Designing a nanobody against a DUF3244 domain-containing protein

The target, a DUF3244 domain-containing protein: MKEVSLPAAIVHLSVVLPRFSEVGSYNVNVSKDKTGSQIIATGAGNAVERDGGKVSVNVMLDLRAAKPGAYFLATVRGTDNGTYYYPLKIN

The starting nanobody, numbered sequentially along its chain: EVQLVESGGGLVQAGGSLGLSCSASGLTVSEYLEGWYRQAPGKQREFVARIDWVDSTDYADTVKGRFTISRDNAKNTVYLQMNSLKPEDTAVYYCSSDEFGEYDYWGQGTLVTVSS

The predicted pose of the binder on its target:
């Protein structure tokens, strides 16, 4: 698995969700831990089916205040708050 | 070369239990989104369970409370413990490793048959 690296800037992301993920509303959060207690950025988007049945959501995140280091990106499914974590590094 | 090999399938009576394993080579399971999927005869493949790289789990509603996904990083293996099995759980079960949607790696599948 590649670790995703982002700059400490305003970023546009296309987050690819697991196969067979529900389309529709998602929140995307960036936090320092997997509990979601210290969210440093949040965005929302509408997940749609894309190439070969993959589902992705486009979001904008403001990472300008983030210090360099290891973080978690979380996708939160709007219907039931189902959450997946992705490793993230901010430079 | 990536290879995923499922094992543990077989014939089991309704109400019984069965444990599946997915041994991986060519990738490290702790670095991927690992999942189990199943396909019953004449039906489309469906999601069963997933575990992410921070050990957060998700399950299809039809298996919640009965199935448990886990991972042993030292053995590079993903497991699916299936309890309280029902005839409708009969399917070929596949493990999968997802690389952020660029590639899906799949095993060959293992058959689980649940009889009444």
């Amino acid at each position: 698995m590649k670790e995703v690296s982002l700059p400490a800037a305003i970023v546009h992301l296309s987050v690819v969700l697991p196969r067979f993920s529900e389309v529709g509303s998602y929140n995307v959060n960036v936090s320092k831990d997997k509990t979601g207690s210290q969210i440093i950025a949040t965005g929302a988007g509408n997940a749609v089916e894309r190439d070969g049945g993959k589902v992705s959501v486009n979001v904008m995140l403001d990472l300008r205040a983030a210090k360099p280091g290891a973080y978690f990106l979380a996708t939160v499914r709007g219907t039931d708050n189902g959450t997946y974590y992705y490793p993230l590094k901010i430079n | 070369e990536v290879q995923l090999v499922e094992s543990g399938g077989g014939l089991v009576q309704a109400g019984g239990s069965l444990g599946l394993s997915c041994s991986a080579s060519g990738l490290t399971v702790s670095e991927y989104l690992e999942g189990w999927y199943r396909q019953a005869p004449g039906k489309q493949r469906e999601f069963v369970a997933r575990i992410d790289w921070v050990d957060s789990t998700d399950y299809a509603d039809t298996v919640k409370g009965r199935f448990t996904i886990s991972r042993d990083n030292a053995k590079n293996t993903v497991y699916l413990q299936m309890n309280s099995l029902k005839p409708e759980d009969t399917a070929v079960y596949y493990c999968s490793s997802d690389e952020f949607g660029e590639y899906d790696y799949w095993g060959q599948g293992t058959l689980v048959t649940v009889s009444s």

Every structure and binding outcome described here is a computational prediction rather than a measurement.

1. What does E34M, in the binder's CDR1, do to the starting design? Predicted binding is reduced, so the start remains the reference, the best design so far. Binder Glu34 has no stable contact with the target, yet with methionine the complex cannot be modelled reliably. The contacts do not explain why.

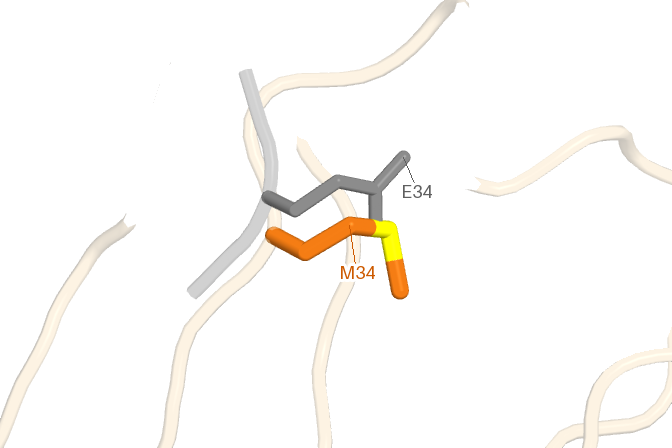
Close-up of E34M, with the old side chain gray and the new one orange; target residues, blue in these close-ups, are too distant to appear here. Throughout, dashed lines are the polar contacts of just the one model drawn; the text counts only contacts that most of the models share.

2. How does the neighboring mutation L33I fare? Predicted binding is unchanged, and the reference stays. Like leucine, isoleucine rests against target Pro18 and Tyr84, suggesting that this hydrophobic patch accepts either shape. Binder Glu31 also gains a hydrogen bond to the backbone of target Met1, without evident benefit.

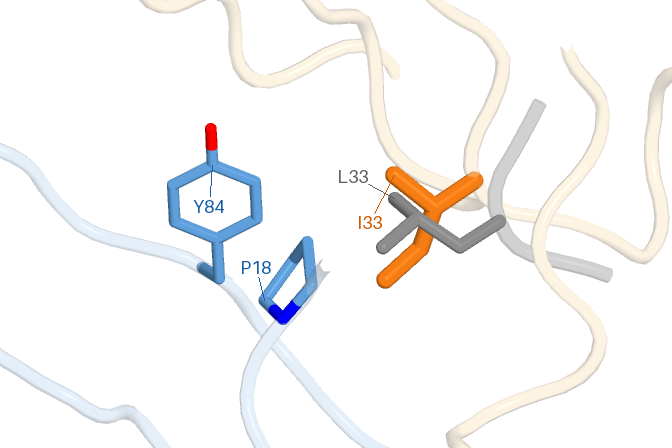
L33I with target Pro18 and Tyr84.

3. What follows from R50Y+D58N in CDR2? The pair is predicted to impair binding and is dropped. In the reference, binder Arg50 lies against target Pro18 and hydrogen-bonds to Tyr84 and the Arg19 backbone. Binder Asp58 also hydrogen-bonds to target Tyr84 and forms a salt bridge with Arg77. The variant cannot be placed reliably; either mutation could be disturbing this polar network.

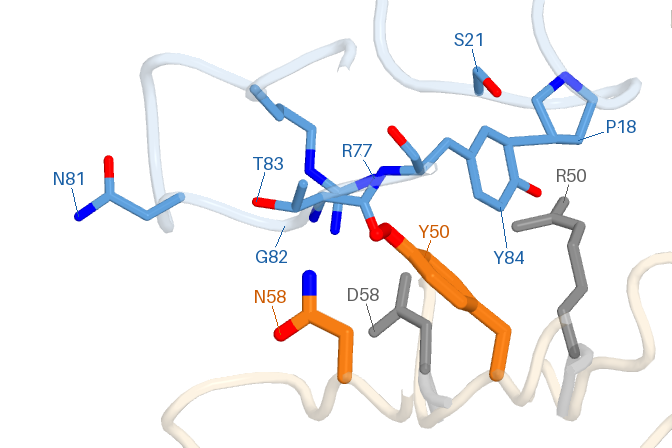
R50Y+D58N with target residues including Pro18, Arg77 and Tyr84.

4. How does Y32L+D58W, spanning CDR1 and CDR2, compare? Predicted binding is reduced, and the variant is set aside with its pose uncertain. Binder Tyr32 only grazes target Met1, whereas bulky, neutral tryptophan cannot supply Asp58's salt bridge to target Arg77. That makes D58W the likelier cause, though it is not tested alone.

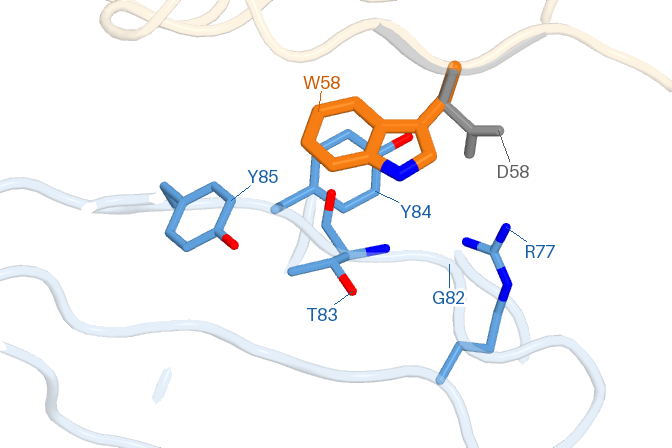
D58W overlaid on the reference pose, with target residues including Arg77 and Tyr84.

5. What about R50H+D52T, both in CDR2? Predicted binding is about unchanged, so the reference stands. The mutations replace binder Arg50, with its hydrogen bonds, and Asp52, which bonds to the backbone of target Tyr85. Because the new pose is unreliable, the tie is weak evidence that these shorter or uncharged side chains can do the same work.

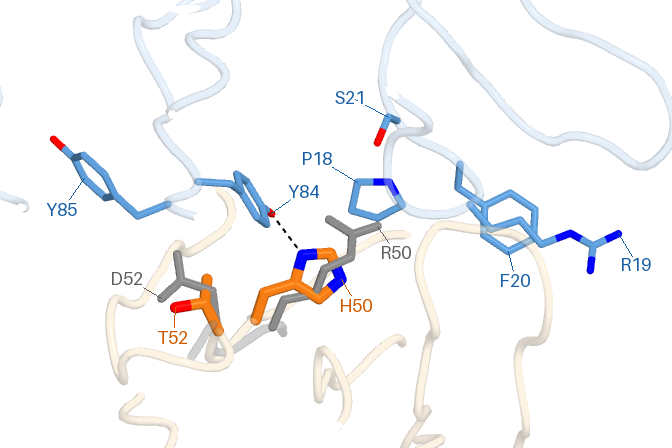
R50H+D52T with target residues including Pro18, Arg19, Tyr84 and Tyr85.

6. What happens with D104N in CDR3? Predicted binding is greatly improved, and this variant becomes the reference. Binder Asp104 forms salt bridges with target Arg19 and Lys54, while neutral asparagine merely brushes Arg19. However, binder Asp98 now pairs with target Arg19, Glu102 pairs with Lys54, and framework Tyr37 reaches Arg19. Removing a charge may let this acidic loop find a better arrangement.

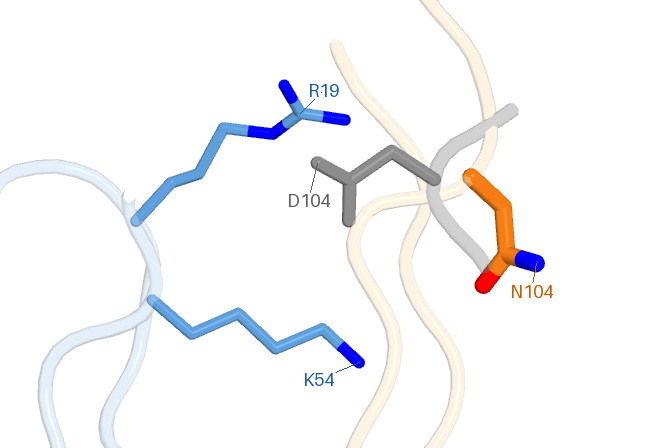
D104N with target Arg19 and Lys54.

7. What is the effect of Y103E, one position earlier? It is predicted to impair binding severely and is not kept. In this reference, binder Tyr103 nestles among target Val16, Pro18, Arg19 and Lys54, hydrogen-bonding to the backbones of Leu17 and Val55. Glutamate probably cannot replace a ring so well embedded, and no dependable pose emerges.

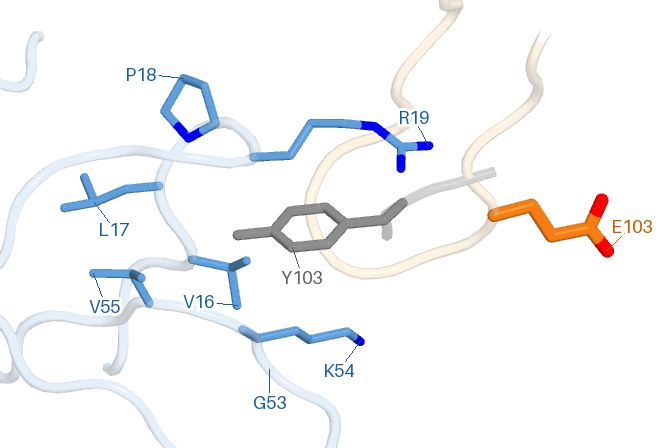
Y103E overlaid on the reference pose, with target residues including Val16, Pro18, Arg19 and Lys54.

8. How does V54I+D98E, lengthening a side chain in both CDR2 and CDR3, turn out? Predicted binding is sharply reduced, and the reference holds. Binder Ile54 still touches target Lys34 and Tyr85, but loses valine's Phe72 contact and backbone hydrogen bond to Lys34. Binder Glu98 trades the salt bridge with target Arg19 for a bond to its backbone, and binder Glu102 lets go of target Lys54. These losses may outweigh binder Trp53's new contacts with target Phe72 and Tyr85.

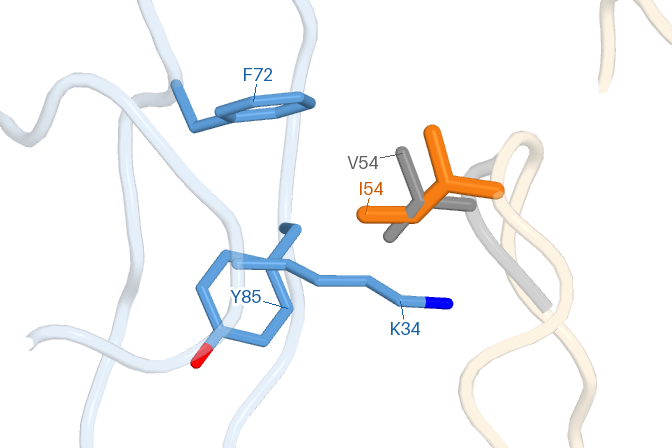
V54I with target Lys34, Phe72 and Tyr85.

9. Where does E34M+F100Y+Y103E, in CDR1 and CDR3, lead? Predicted binding is reduced, so none of it carries forward. Binder position 34 stays clear of the target. Binder Tyr100 keeps phenylalanine's contact with target Tyr86, swaps Val4 and Val15 for Met1 and Pro18, and hydrogen-bonds to the Tyr85 backbone. Binder Glu103 finds no lasting partner, so losing Tyr103's contacts is a plausible cost.

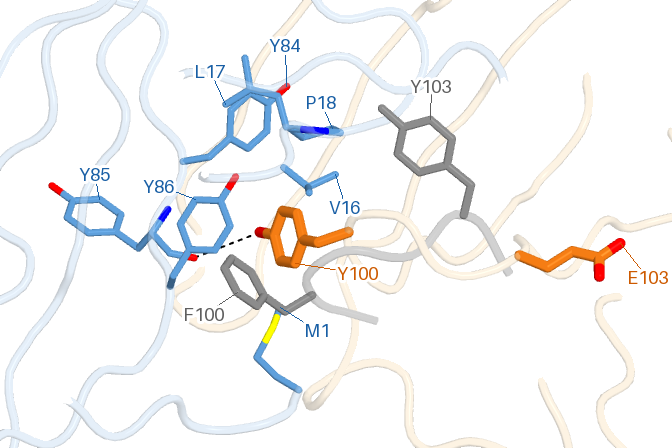
F100Y+Y103E with target residues including Met1, Pro18, Tyr85 and Tyr86.

10. What comes of D52Q+D98E+F100Q, across CDR2 and CDR3? The trio is predicted to improve binding greatly and becomes the reference. Binder Gln52 keeps aspartate's contacts with target Tyr84 and the Tyr85 backbone and adds a hydrogen bond to the Thr83 backbone; its longer amide seems suited to this strand. Binder Glu98 again exchanges its salt bridge for contact with target Pro18 and the Arg19 backbone. Binder Gln100 leaves target Val4 and Val15 to lie against Met1 and Tyr86. No single mutation can take the credit.

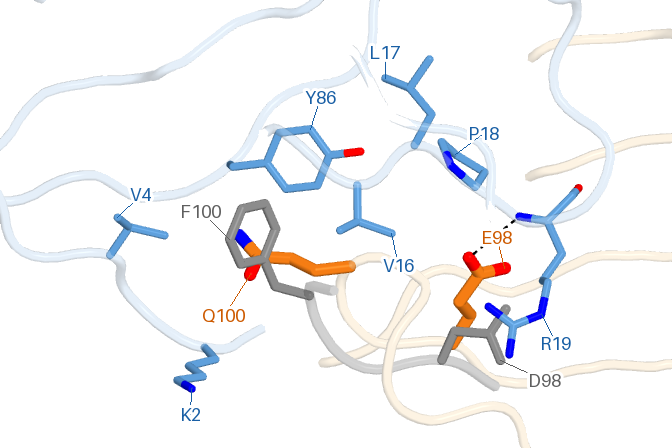
F100Q+D98E with target residues including Pro18, Arg19 and Tyr86.

11. What does V54I+Y103E do in this background? Predicted binding is improved, making this the new reference. Binder Ile54 touches target Lys34 and Tyr85, just as valine does. Binder Tyr103 has no stable target contact after the previous mutations, so glutamate sacrifices little and gains a salt bridge with target Lys54. This probably explains the contrast with variants 7 and 9, although V54I may contribute.

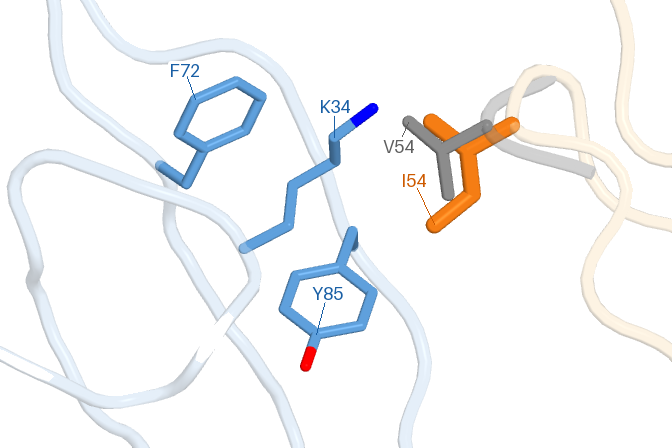
V54I with target Lys34, Phe72 and Tyr85.

12. How does R50Y behave alone in CDR2? Predicted binding is heavily reduced, and arginine stays. Tyrosine retains only the contact with target Pro18, giving up the hydrogen bonds to Tyr84 and the Arg19 backbone. Binder Asp58 also loses target Tyr84, and binder Trp106 loses target Phe20. Arginine's reach and hydrogen bonding apparently outweigh its closeness to the like-charged target Arg77.

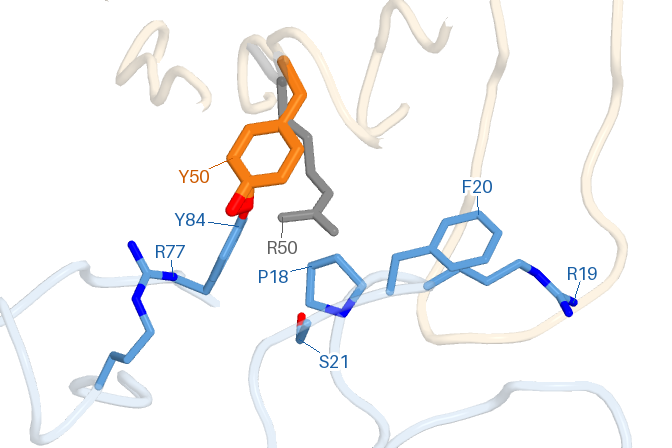
R50Y with target residues including Pro18, Arg19, Arg77 and Tyr84.

13. What results from D58Y+G101E+E102R, in CDR2 and CDR3? The combination is predicted to impair binding badly and is discarded, with no trustworthy pose. It removes binder Asp58, the partner of target Arg77, and reverses the charge of binder Glu102, now paired with target Lys2. It also enlarges binder Gly101, which skims target Val16. Any of these could be responsible.

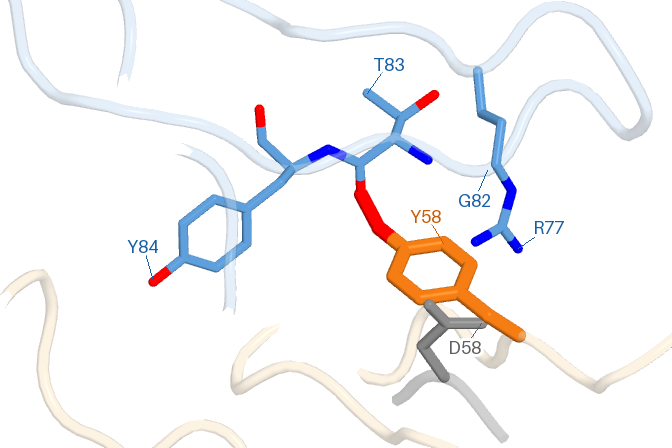
D58Y with target Arg77, Gly82, Thr83 and Tyr84.

14. And R50I+W53I+E98I, which puts isoleucines into CDR2 and CDR3? Predicted binding is far lower, the pose is uncertain, and the reference remains. Binder Trp53 spans target Met1, Phe72, Tyr85, Tyr86 and Pro87 and hydrogen-bonds to the Tyr85 backbone. Isoleucine is probably too small for that surface, and its side chain cannot make the hydrogen bonds of binder Arg50 or Glu98.

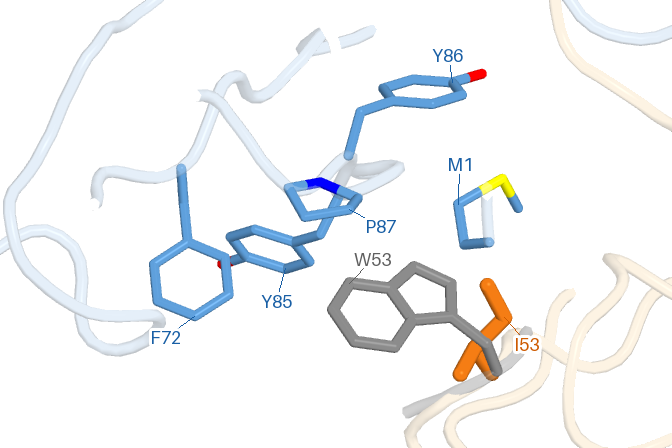
W53I overlaid on the reference pose, with target Met1, Phe72, Tyr85, Tyr86 and Pro87.

15. How does Q52L+W53L+E103Q, in the same two loops, perform? Predicted binding is markedly reduced, so the variant is dropped. Its placement is unclear, but the chemistry suggests several costs. Leucine lacks both the amide that binder Gln52 offers the target backbone and the broad ring of Trp53, while glutamine lacks the charge that binder Glu103 offers target Lys54.

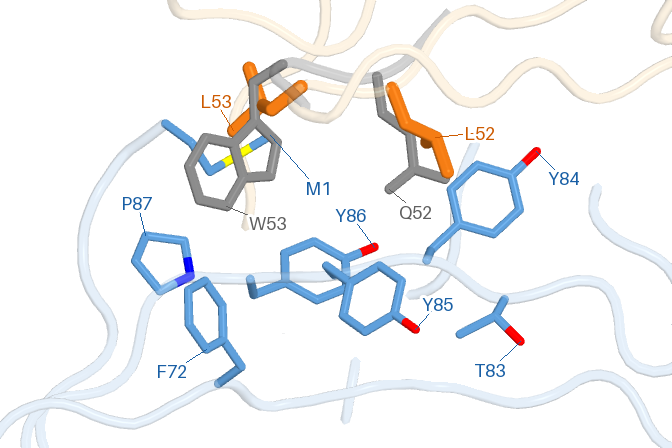
W53L+Q52L overlaid on the reference pose, with target residues including Phe72, Thr83, Tyr85 and Tyr86.

16. Does Y32F in CDR1 make a difference? Predicted binding is essentially unchanged, and the reference is retained. Either ring makes only glancing contact with target Met1, so the hydroxyl of binder Tyr32 seems to contribute little.

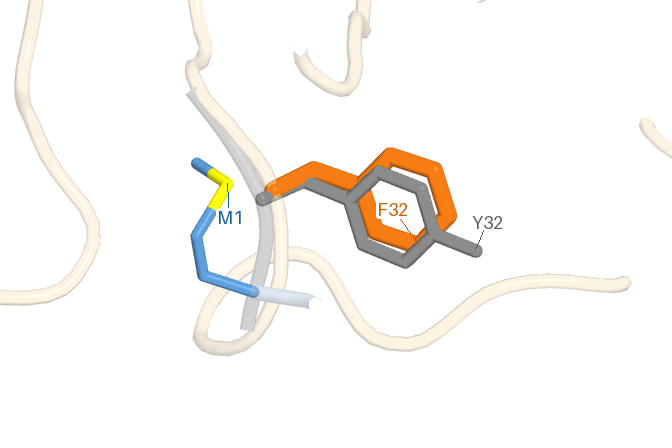
Y32F with target Met1.

17. What about Y32I+D58Y, in CDR1 and CDR2? The pair is predicted to impair binding strongly and is not adopted. No reliable complex emerges. Binder Tyr32 is peripheral, which points to the loss of Asp58's bonds to target Arg77 and Tyr84, although isoleucine at position 32 could also disturb its own loop.

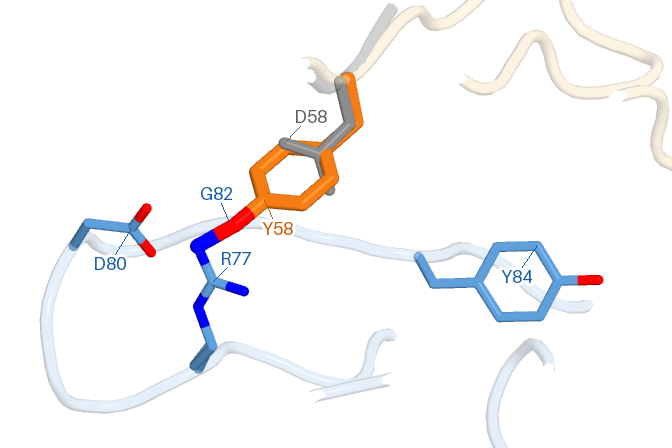
D58Y with target Arg77, Asp80, Gly82 and Tyr84.

18. What happens when E98D+N104D restores the starting aspartates in CDR3? Predicted binding is reduced, and the reference stays. The shorter binder Asp98 loses the hydrogen bond to the target Arg19 backbone and only just reaches Pro18. Binder Asp104 regains a salt bridge with target Arg19, and binder Gln100 gains contacts with target Met1 and Lys2, but these evidently do not compensate.

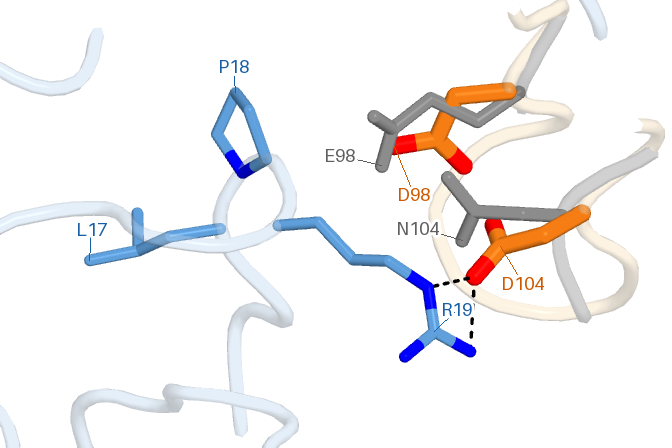
E98D+N104D with target Leu17, Pro18 and Arg19.

19. How does L33Y+E103Q, in CDR1 and CDR3, fare? Predicted binding is greatly reduced, and the variant is not kept. Binder Tyr33 retains target Pro18 and Tyr84 and adds Met1, Tyr86 and a hydrogen bond to the Tyr85 backbone. Yet binder Gln103 loses the salt bridge to target Lys54, and framework Arg45 leaves target Phe20. The missing charge, the larger ring or both may be to blame.

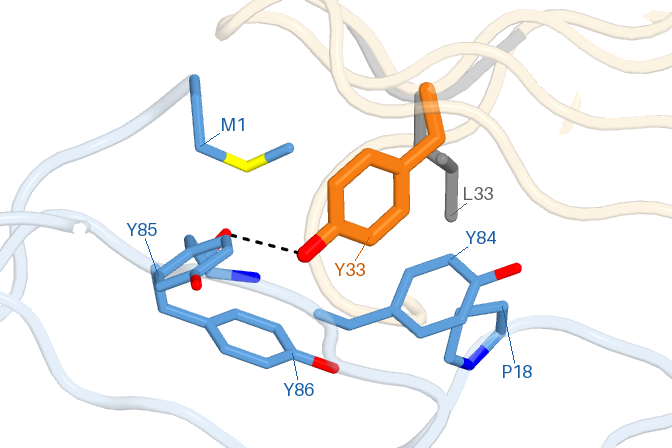
L33Y with target Met1, Pro18, Tyr84, Tyr85 and Tyr86.

The best design overall is variant 11, carrying D52Q+V54I+D98E+F100Q+Y103E+D104N. Its interface is modelled with confidence, and its predicted binding is greatly improved over the start.

Final sequence: EVQLVESGGGLVQAGGSLGLSCSASGLTVSEYLEGWYRQAPGKQREFVARIQWIDSTDYADTVKGRFTISRDNAKNTVYLQMNSLKPEDTAVYYCSSEEQGEENYWGQGTLVTVSS

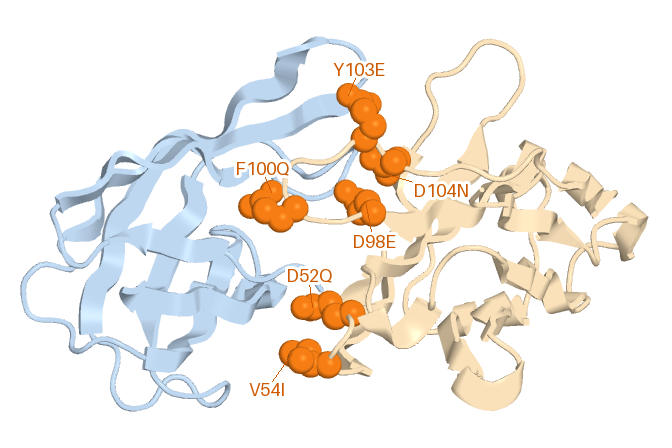
The final complex, with the target pale blue, the binder pale orange and the mutated side chains as orange spheres.

The predictions favor a binder that covers the target strand from Thr83 to Pro87 and the loop from Pro18 to Phe20. Along the strand, they favor a broad aromatic ring at binder position 53, a hydrogen-bonding side chain such as glutamine at 52, and an aliphatic one at 54. Around target Pro18 and Tyr84, they favor leucine or isoleucine at binder position 33, arginine at 50, and aspartate at 58 to pair with target Arg77. Binder Tyr37, Arg45 and Trp106 cover target Phe20.

In CDR3, the favored arrangement has binder Glu98 reaching the target Arg19 backbone, Gln100 against target Val16 and Tyr86, Glu102 and Glu103 paired with target Lys2 and Lys54, and neutral asparagine at 104. Much of this evidence comes from combined mutations, and position 103 depends on context: glutamate is favored only once tyrosine has lost its contacts.

The predictions discourage tyrosine at binder position 50 and, less directly, shrinking Trp53 or removing the charge at 58 or 103. They also warn against judging a mutation by its new contacts alone, since an added salt bridge or larger ring can accompany weaker predicted binding.